# Antibody Fv variants against a DUF2922 domain-containing protein

The target is a DUF2922 domain-containing protein from Bacillales.

Target sequence: MAKTLQLNFTTSAGKNVMLTVDEPREDMTPAEVEAAMQQIIASGVFGVEGAFLAASKGARIVERNVTDLEIR

Starting Fv, numbered sequentially along each chain: VH: QVQLQQSGPRLVRPSQTLSLTCAISGDSVSKKLAIWSWIRQSPSRGLEWLGRTAYHERWRNEYAVSVKSRITVNPDTSRNQFTLQLNSVTPEDTALYYCARELGPLGPGSEGYWGQGTLVTVSS VL: QSALTQPASVSGSPGQSITISCTGTSSDVGYRNYVTWYQQHPDKAPKVLLYYVSKRPSGVSSRFSGSKSGNTASLTISGLQAEDQADYHCSSLTSSGQEVFGGGTKLTVL

Modelled complex:
């Protein structure tokens, strides 16, 4: 049930950076995610030391599911 | 739910520093991907974006070119607020000042939020 | 002087459709799809109607729609109602990370 949206970027220096959103909306489309990533880049405030975010690299939703195994 | 509550003086004399505070409830100022901004509105210039701040590993700011030499936006995580400082004000800085959380990426709190507005008059 | 050009005023009768334009440059409206539209009633803060050119936040009527062609974005209000009488502003994020606004449009419902 715990979902995380992973947003992968590259910086102007070629470094990979991942930003995450906890409990993302269930009705997101790829187009909405792409638009949000471009807004993050253009805002200029999410870079890392010495570099801006320059491009989106990809996005994924990660869901952690736990199944308790009955042992013994 | 997120709420932005503004405070600060409503009258500032020319050449002084305008300081306004935006207190945040319902979320953290350092929330992932949150962007906090100041906007002002005057009859002569309409809506005018002044600057933004956000946290990722450290605080970063971006300021409007027109005020970049005079503006500072300061987050304060201990008080869960962010402030506007605008130095060397003139009567042309008279405006209704808003703090806001910009529309953010998809997720809880992704819709924008605005403070109630503070009318600041700069005059002798 | 605003960076984006909007008509100063527009009027319409209840039930009609009206369109408000927002014209910029290739560095802002034409750069990508960062156009936002705001509605502002007297003595209130602006409220987002549309973002990313055409996306509606939850709670915004489908009577509000948006489009963009080249350097001009458009807000269309269909089924005009008395409550739609307000000021309307457009904004765009620029290629240099600035936010720029139009001068605003006063909509009068006749």

All structures and outcomes here are predicted by computation rather than measured.

## Heavy-chain Ile52, Val57 and Lys58

The heavy chain takes isoleucine in place of Arg52, valine in place of Glu57 and lysine in place of Arg58. Arg52 hydrogen-bonds to the target's Ser43 backbone and lies against Ser43 and Val45. Glu57 touches target Val48, and Arg58 grazes Glu49.

The variant comes out far behind the starting design in the prediction. It yields no reliable pose, and the three effects cannot be separated.

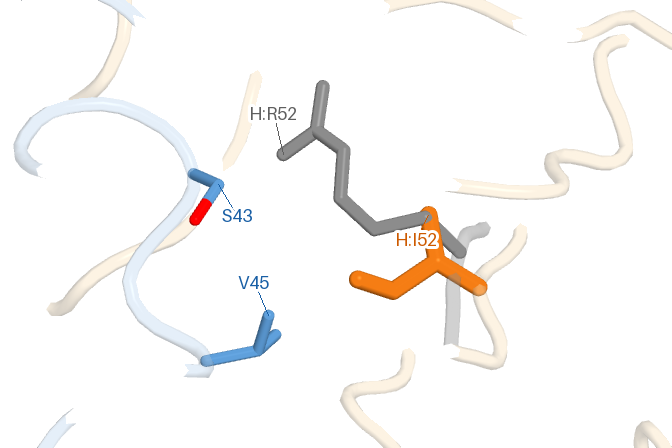
Isoleucine (orange) in place of heavy-chain Arg52 (gray), with target Ser43 and Val45 (blue). Only one of the repeated predictions is pictured each time, with dashes for its possible hydrogen bonds; the description keeps to bonds found in a majority of the models.

## Heavy-chain Phe60 and light-chain Trp93

Phenylalanine goes in place of heavy-chain Arg60, which contacts target Val45, Gly47 and Val48 and hydrogen-bonds to the Gly47 backbone. Tryptophan goes in place of light-chain Leu93, which touches target Ala42.

The prediction puts this variant behind the start. Either ring might crowd its site, but the pose is too uncertain to tell.

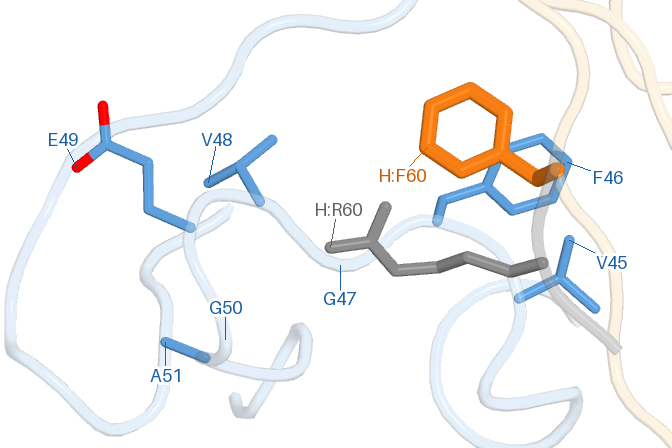
Phenylalanine in place of heavy-chain Arg60, with target Val45 through Ala51.

## Heavy-chain Gln54 and light-chain Ser93

This variant has glutamine in place of heavy-chain Ala54, which rests against target Val45 and Phe46, and serine in place of light-chain Leu93, beside target Ala42.

It falls far behind, with no dependable pose. Both substitutions bring polar groups to nonpolar contacts, a plausible cost.

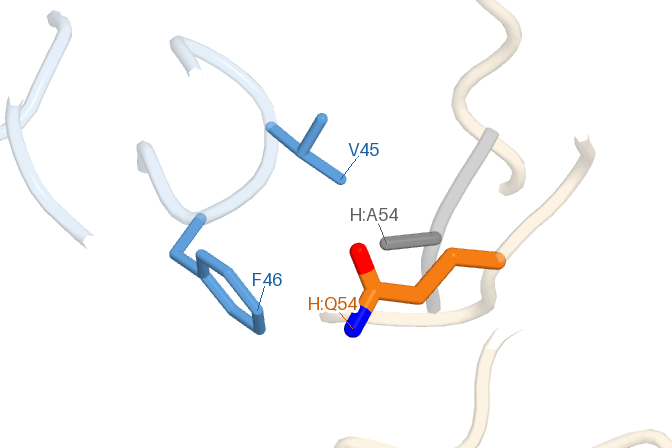
Glutamine in place of heavy-chain Ala54, with target Val45 and Phe46.

## Heavy-chain Tyr52 and Tyr60, light-chain His55

Tyrosines go in place of heavy-chain Arg52 and Arg60, both hydrogen-bonded to target backbone. Histidine goes in place of light-chain Lys55, the salt-bridge partner of target Glu32.

This combination comes out behind. The pose shifts: both tyrosines touch target Val45, and Tyr60 reaches Phe46, but both backbone bonds and the salt bridge disappear. The new packing apparently fails to compensate.

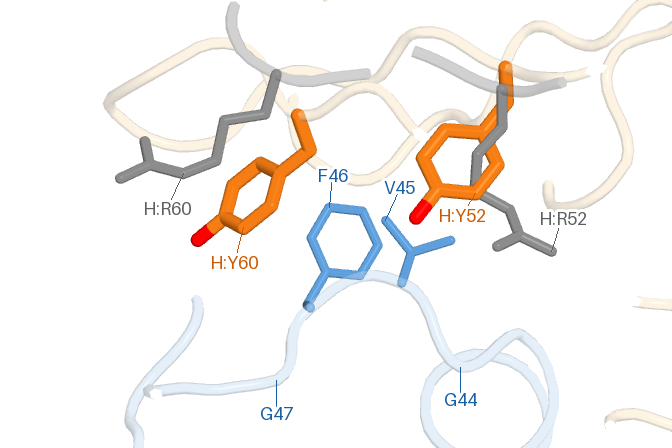
Tyrosines in place of heavy-chain Arg52 and Arg60 near target Gly44 through Gly47, with the old binder overlaid on the new pose.

## Heavy-chain Met54

The only substitution is methionine in place of heavy-chain Ala54, next to target Val45 and Phe46.

The variant trails the start and has no reliable pose. Methionine is nonpolar too, so the likely problem is fitting a long side chain where a methyl group sits.

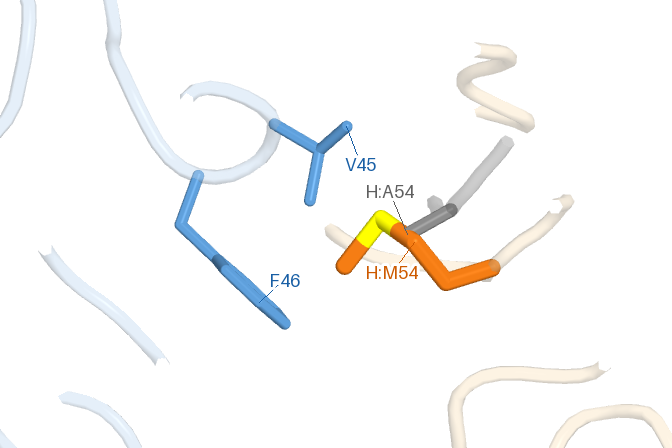
Methionine in place of heavy-chain Ala54, with target Val45 and Phe46.

## Heavy-chain Val56

Valine goes in place of heavy-chain His56, which leans on target Leu19.

In the prediction it lands behind. The shorter, branched side chain may not reach Leu19, though there is no trustworthy pose to check.

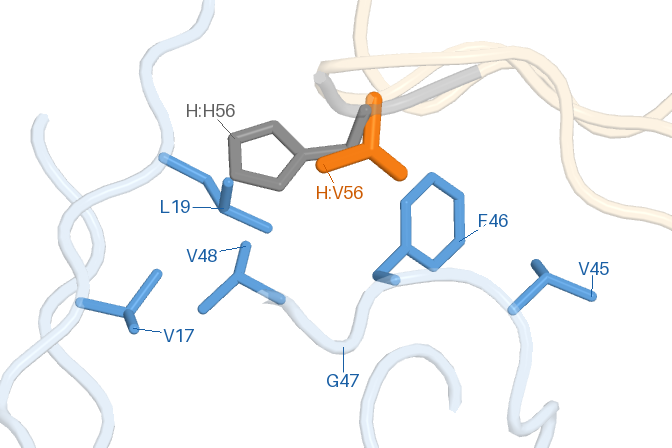
Valine in place of heavy-chain His56, with target Val17, Leu19 and Val45 through Val48.

## Heavy-chain Ile106

In CDR-H3, isoleucine goes in place of heavy-chain Leu106, which touches target Met28.

This variant comes out ahead and becomes the best design so far. Ile106 keeps target Met28 and adds Ala36, while heavy-chain Leu33 gains target Val21 and heavy-chain Ile35 gains target Val45. The benefit may reflect how the surrounding interface settles, as well as the side chain itself.

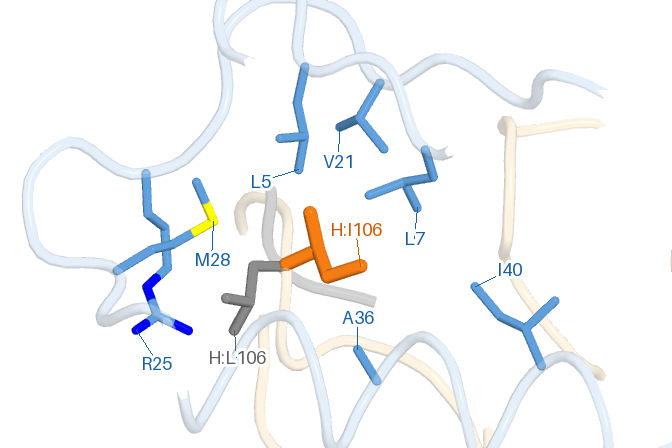
Isoleucine in place of heavy-chain Leu106, with target residues including Val21, Met28 and Ala36.

## Heavy-chain His52

Histidine goes in place of heavy-chain Arg52, the partner of target Ser43 and Val45.

The prediction leaves it far behind the best design so far. Histidine keeps the same packing and backbone hydrogen bond, so its own contacts do not explain the drop. Losses elsewhere, including heavy-chain Arg60 against target Gly47, may contribute.

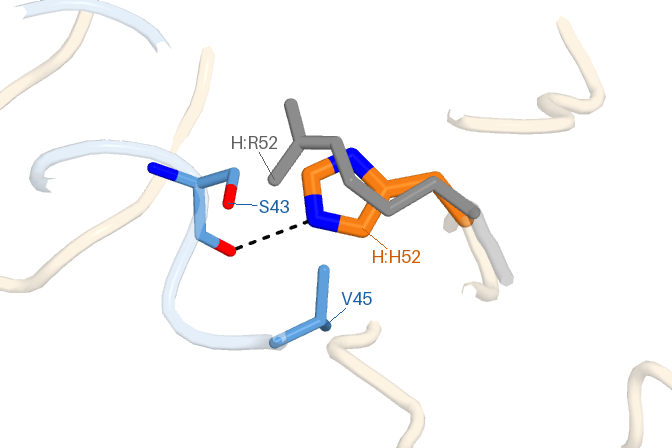
Histidine in place of heavy-chain Arg52, with target Ser43 and Val45.

## Heavy-chain Ile52

Isoleucine in place of heavy-chain Arg52 now appears alone, at the contact with target Ser43 and Val45.

It finishes far behind, without a dependable pose. Isoleucine's side chain cannot hydrogen-bond, but histidine's can and also fares poorly, which suggests that arginine's reach or charge matters too.

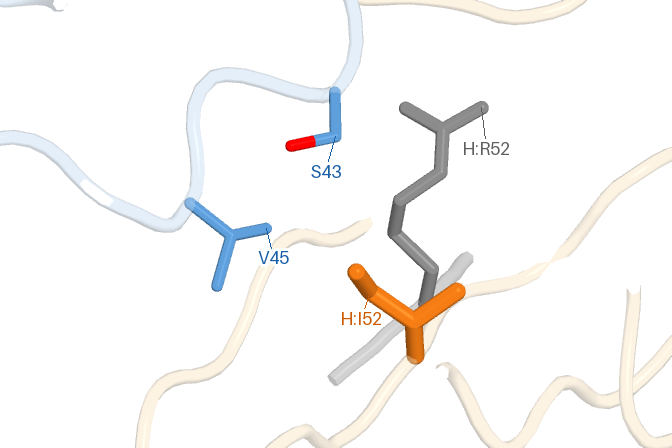
Isoleucine in place of heavy-chain Arg52, with target Ser43 and Val45.

## Heavy-chain Tyr104 and light-chain Ser97

Tyrosine goes in place of heavy-chain Gly104, which has no consistent target contact, and serine in place of light-chain Gly97, which skims target Ala42 and Ser43.

The pair comes out ahead, and both are carried forward. Ser97 hydrogen-bonds to the target's Ala42 backbone, while Tyr104 only brushes Gln39. The new bond may help, though neither substitution is isolated. The gain comes despite light-chain Lys55 losing its salt bridge to target Glu32.

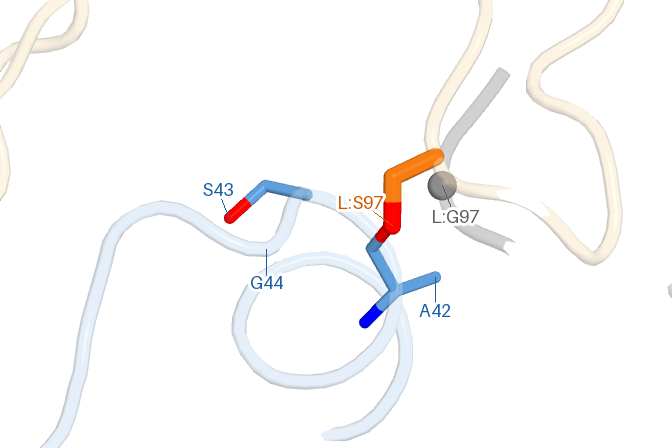
Serine in place of light-chain Gly97, with target Ala42, Ser43 and Gly44.

## Heavy-chain Gly61 and Phe103

The heavy chain takes glycine in place of Asn61, which grazes target Val45, and phenylalanine in place of Leu103, whose backbone hydrogen-bonds to target Gln39.

The result is about level, and neither is kept. Both new residues make only glancing contact, so these positions may contribute little.

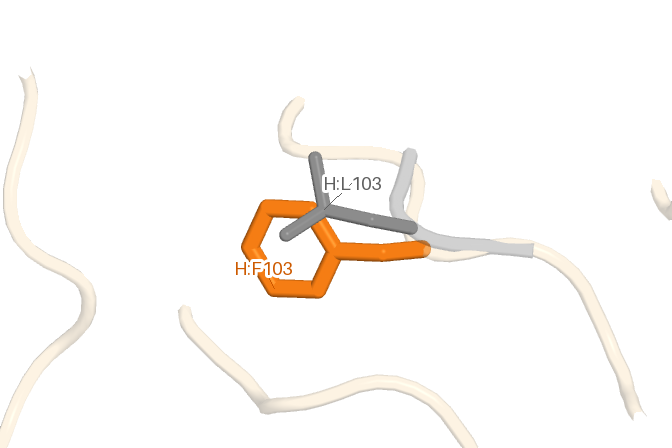
Phenylalanine in place of heavy-chain Leu103, with no target residue near enough to show.

## Heavy-chain Tyr52, Trp57 and Thr60

The heavy chain receives tyrosine in place of Arg52, tryptophan in place of Glu57 and threonine in place of Arg60. The arginines hydrogen-bond to target Ser43 and Gly47, while Glu57 lightly touches Gly47 and Val48.

This variant ends far behind, with its pose unresolved. Losing Arg52 is a likely contributor, given the single substitutions there.

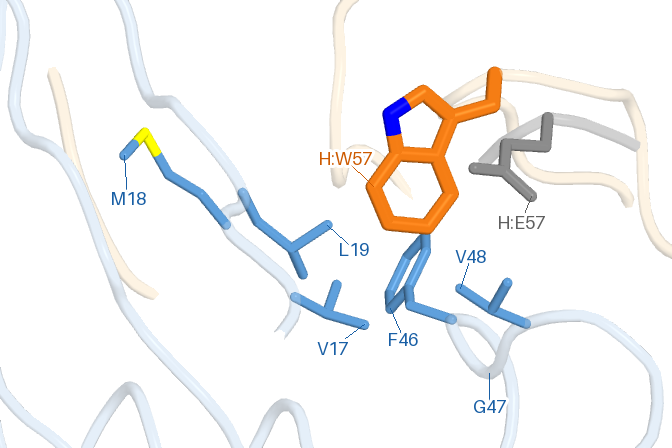
Tryptophan in place of heavy-chain Glu57, with target Val17 through Leu19 and Phe46 through Val48.

## Heavy-chain Leu106

Leucine returns in place of heavy-chain Ile106, which now contacts target Val21, Met28 and Ala36 and shares a backbone hydrogen bond with Arg25.

The prediction is roughly a tie, so isoleucine stays. Leucine keeps those contacts and adds target Leu5 and Val33, and the light-chain Lys55 salt bridge returns. Isoleucine's earlier advantage seems to depend on context, and added contacts need not improve a design.

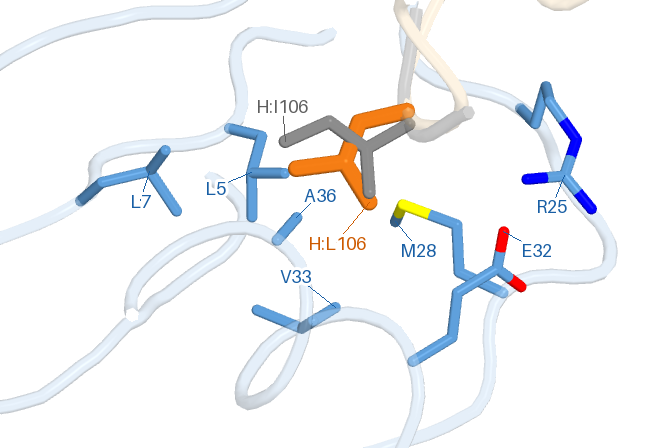
Leucine in place of heavy-chain Ile106, with target residues including Leu5, Met28, Val33 and Ala36.

## Heavy-chain Leu52, Val104 and Phe106

The heavy chain takes leucine in place of Arg52, valine in place of Tyr104 and phenylalanine in place of Ile106. The old residues respectively bond to target Ser43, brush Gln39 and occupy the hydrophobic patch around Met28.

Together they fall far behind. Phe106 spreads across target Leu5, Leu7, Val21, Met28, Ala36 and Ile40, but Val104 makes no lasting contact and Leu52 only grazes Val45. Losing Arg52 probably outweighs any benefit from the ring.

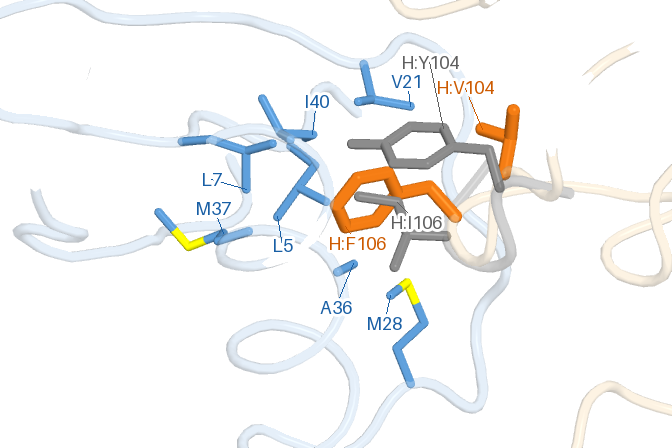
Phenylalanine in place of heavy-chain Ile106 and valine in place of Tyr104, with target residues including Leu7, Met28 and Ile40.

## Light-chain Tyr32 and Leu34

The light chain takes tyrosine in place of Arg32, which hydrogen-bonds to target Gln38, and leucine in place of Tyr34, which touches target Gln38, Gln39 and Ala42 and bonds to both glutamines' backbones.

The variant moves ahead in the prediction, and both substitutions are kept. Tyr32 lies against target Gln38 and Ala42, and Leu34 against Gln38 and Gln39. Their predecessors' hydrogen bonds are gone, suggesting that snug packing can serve this helix face better.

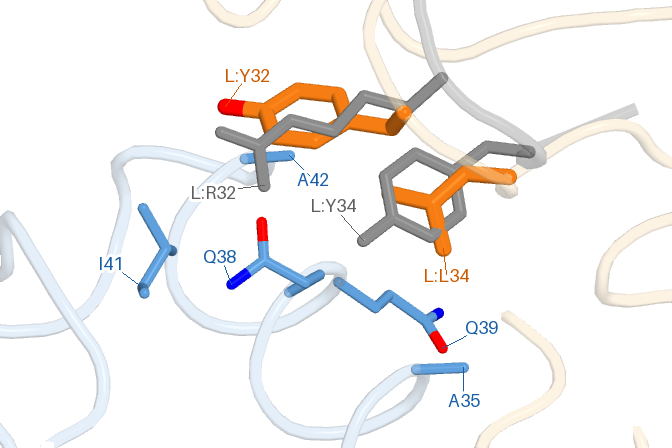
Tyrosine in place of light-chain Arg32 and leucine in place of Tyr34, with target residues including Gln38, Gln39 and Ala42.

## Heavy-chain Ile60, Leu104 and Leu106

The heavy chain has isoleucine in place of Arg60 and leucines in place of Tyr104 and Ile106. At this stage Arg60 touches target Val45 and Gly47 without a hydrogen bond, Tyr104 has no stable contact, and Ile106 meets target Val21, Met28 and Ala36.

This set comes out ahead, and all three are carried forward. Ile60 preserves the packing, Leu106 adds target Leu5, and Leu104 settles against target Ala36, Gln39 and Ile40. That added coverage of the helix is a plausible reason, although no variant isolates it.

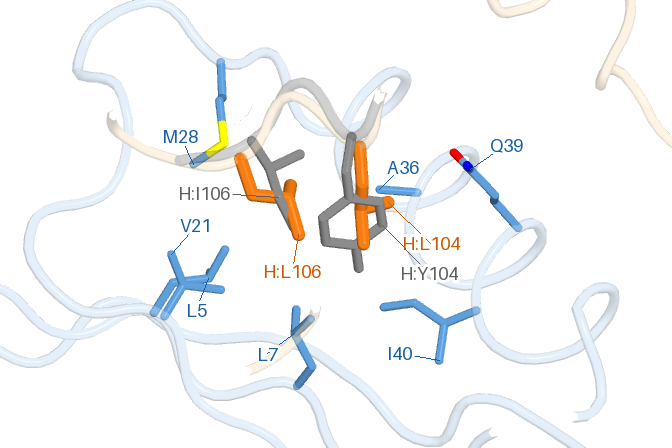
Leucines in place of heavy-chain Tyr104 and Ile106, with target residues including Leu5, Ala36, Gln39 and Ile40.

## Heavy-chain Arg32 and light-chain Lys93

Arginine goes in place of heavy-chain Lys32, which hydrogen-bonds to target Thr20 and forms a salt bridge with Asp22. Lysine goes in place of light-chain Leu93, which touches target Gln39 and Ala42.

The variant comes out about even and is not kept. Arg32 reproduces both polar interactions, and Lys93 still touches target Ala42, perhaps through its hydrocarbon stem.

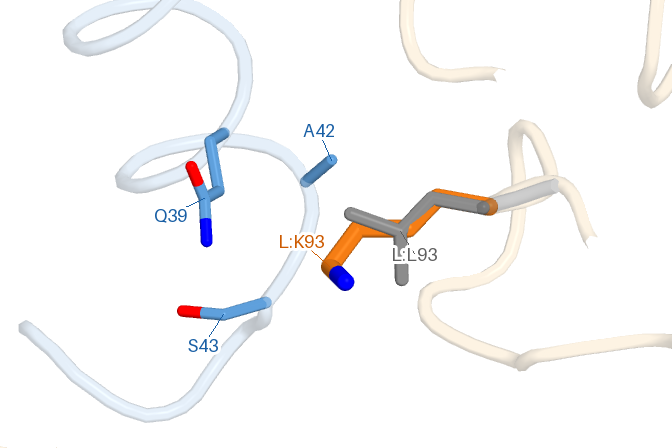
Lysine in place of light-chain Leu93, with target Gln39, Ala42 and Ser43.

## The best design and what the predictions favor

The best design overall carries heavy-chain Ile60 and Leu104 with light-chain Tyr32, Leu34 and Ser97, while heavy-chain position 106 is back to leucine. It comes out far ahead of the start in the prediction, with a confidently modelled interface.

Final sequence: VH: QVQLQQSGPRLVRPSQTLSLTCAISGDSVSKKLAIWSWIRQSPSRGLEWLGRTAYHERWINEYAVSVKSRITVNPDTSRNQFTLQLNSVTPEDTALYYCARELLPLGPGSEGYWGQGTLVTVSS VL: QSALTQPASVSGSPGQSITISCTGTSSDVGYYNLVTWYQQHPDKAPKVLLYYVSKRPSGVSSRFSGSKSGNTASLTISGLQAEDQADYHCSSLTSSSQEVFGGGTKLTVL

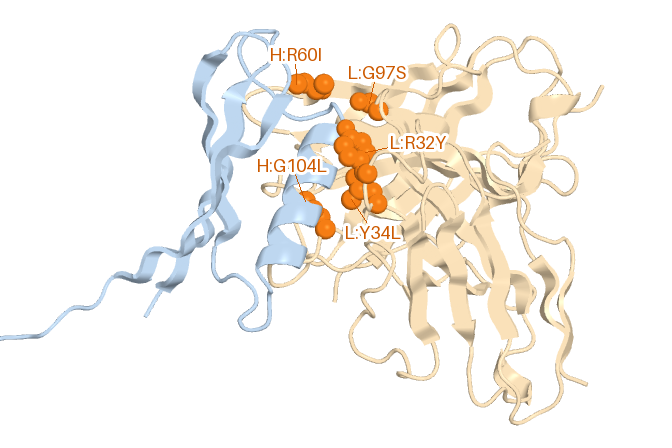
The final complex, with the target pale blue, the binder pale orange and side chains that differ from the start as orange spheres.

Around target Ser43 through Gly47, the predictions favor arginine at heavy-chain 52 and a small residue at 54, while 60 accepts arginine or isoleucine. Along the target strand, they favor heavy-chain His56 over valine beside Leu19, and accept either lysine or arginine at heavy-chain 32, facing Asp22.

For the hydrophobic patch around target Met28, Ala36 and Ile40, the favored combination is aliphatic: leucine at heavy-chain 104, and leucine or isoleucine at 106. Along target Gln38 through Ala42, it is packing from light-chain Tyr32 and Leu34, plus a small hydrogen-bond donor at light-chain 97. Most of these residues arrive in groups, so their individual contributions remain uncertain.

The predictions weigh against lengthening heavy-chain Ala54 and, most consistently, against replacing heavy-chain Arg52: every variant that does so comes out behind, even when it gains packing elsewhere.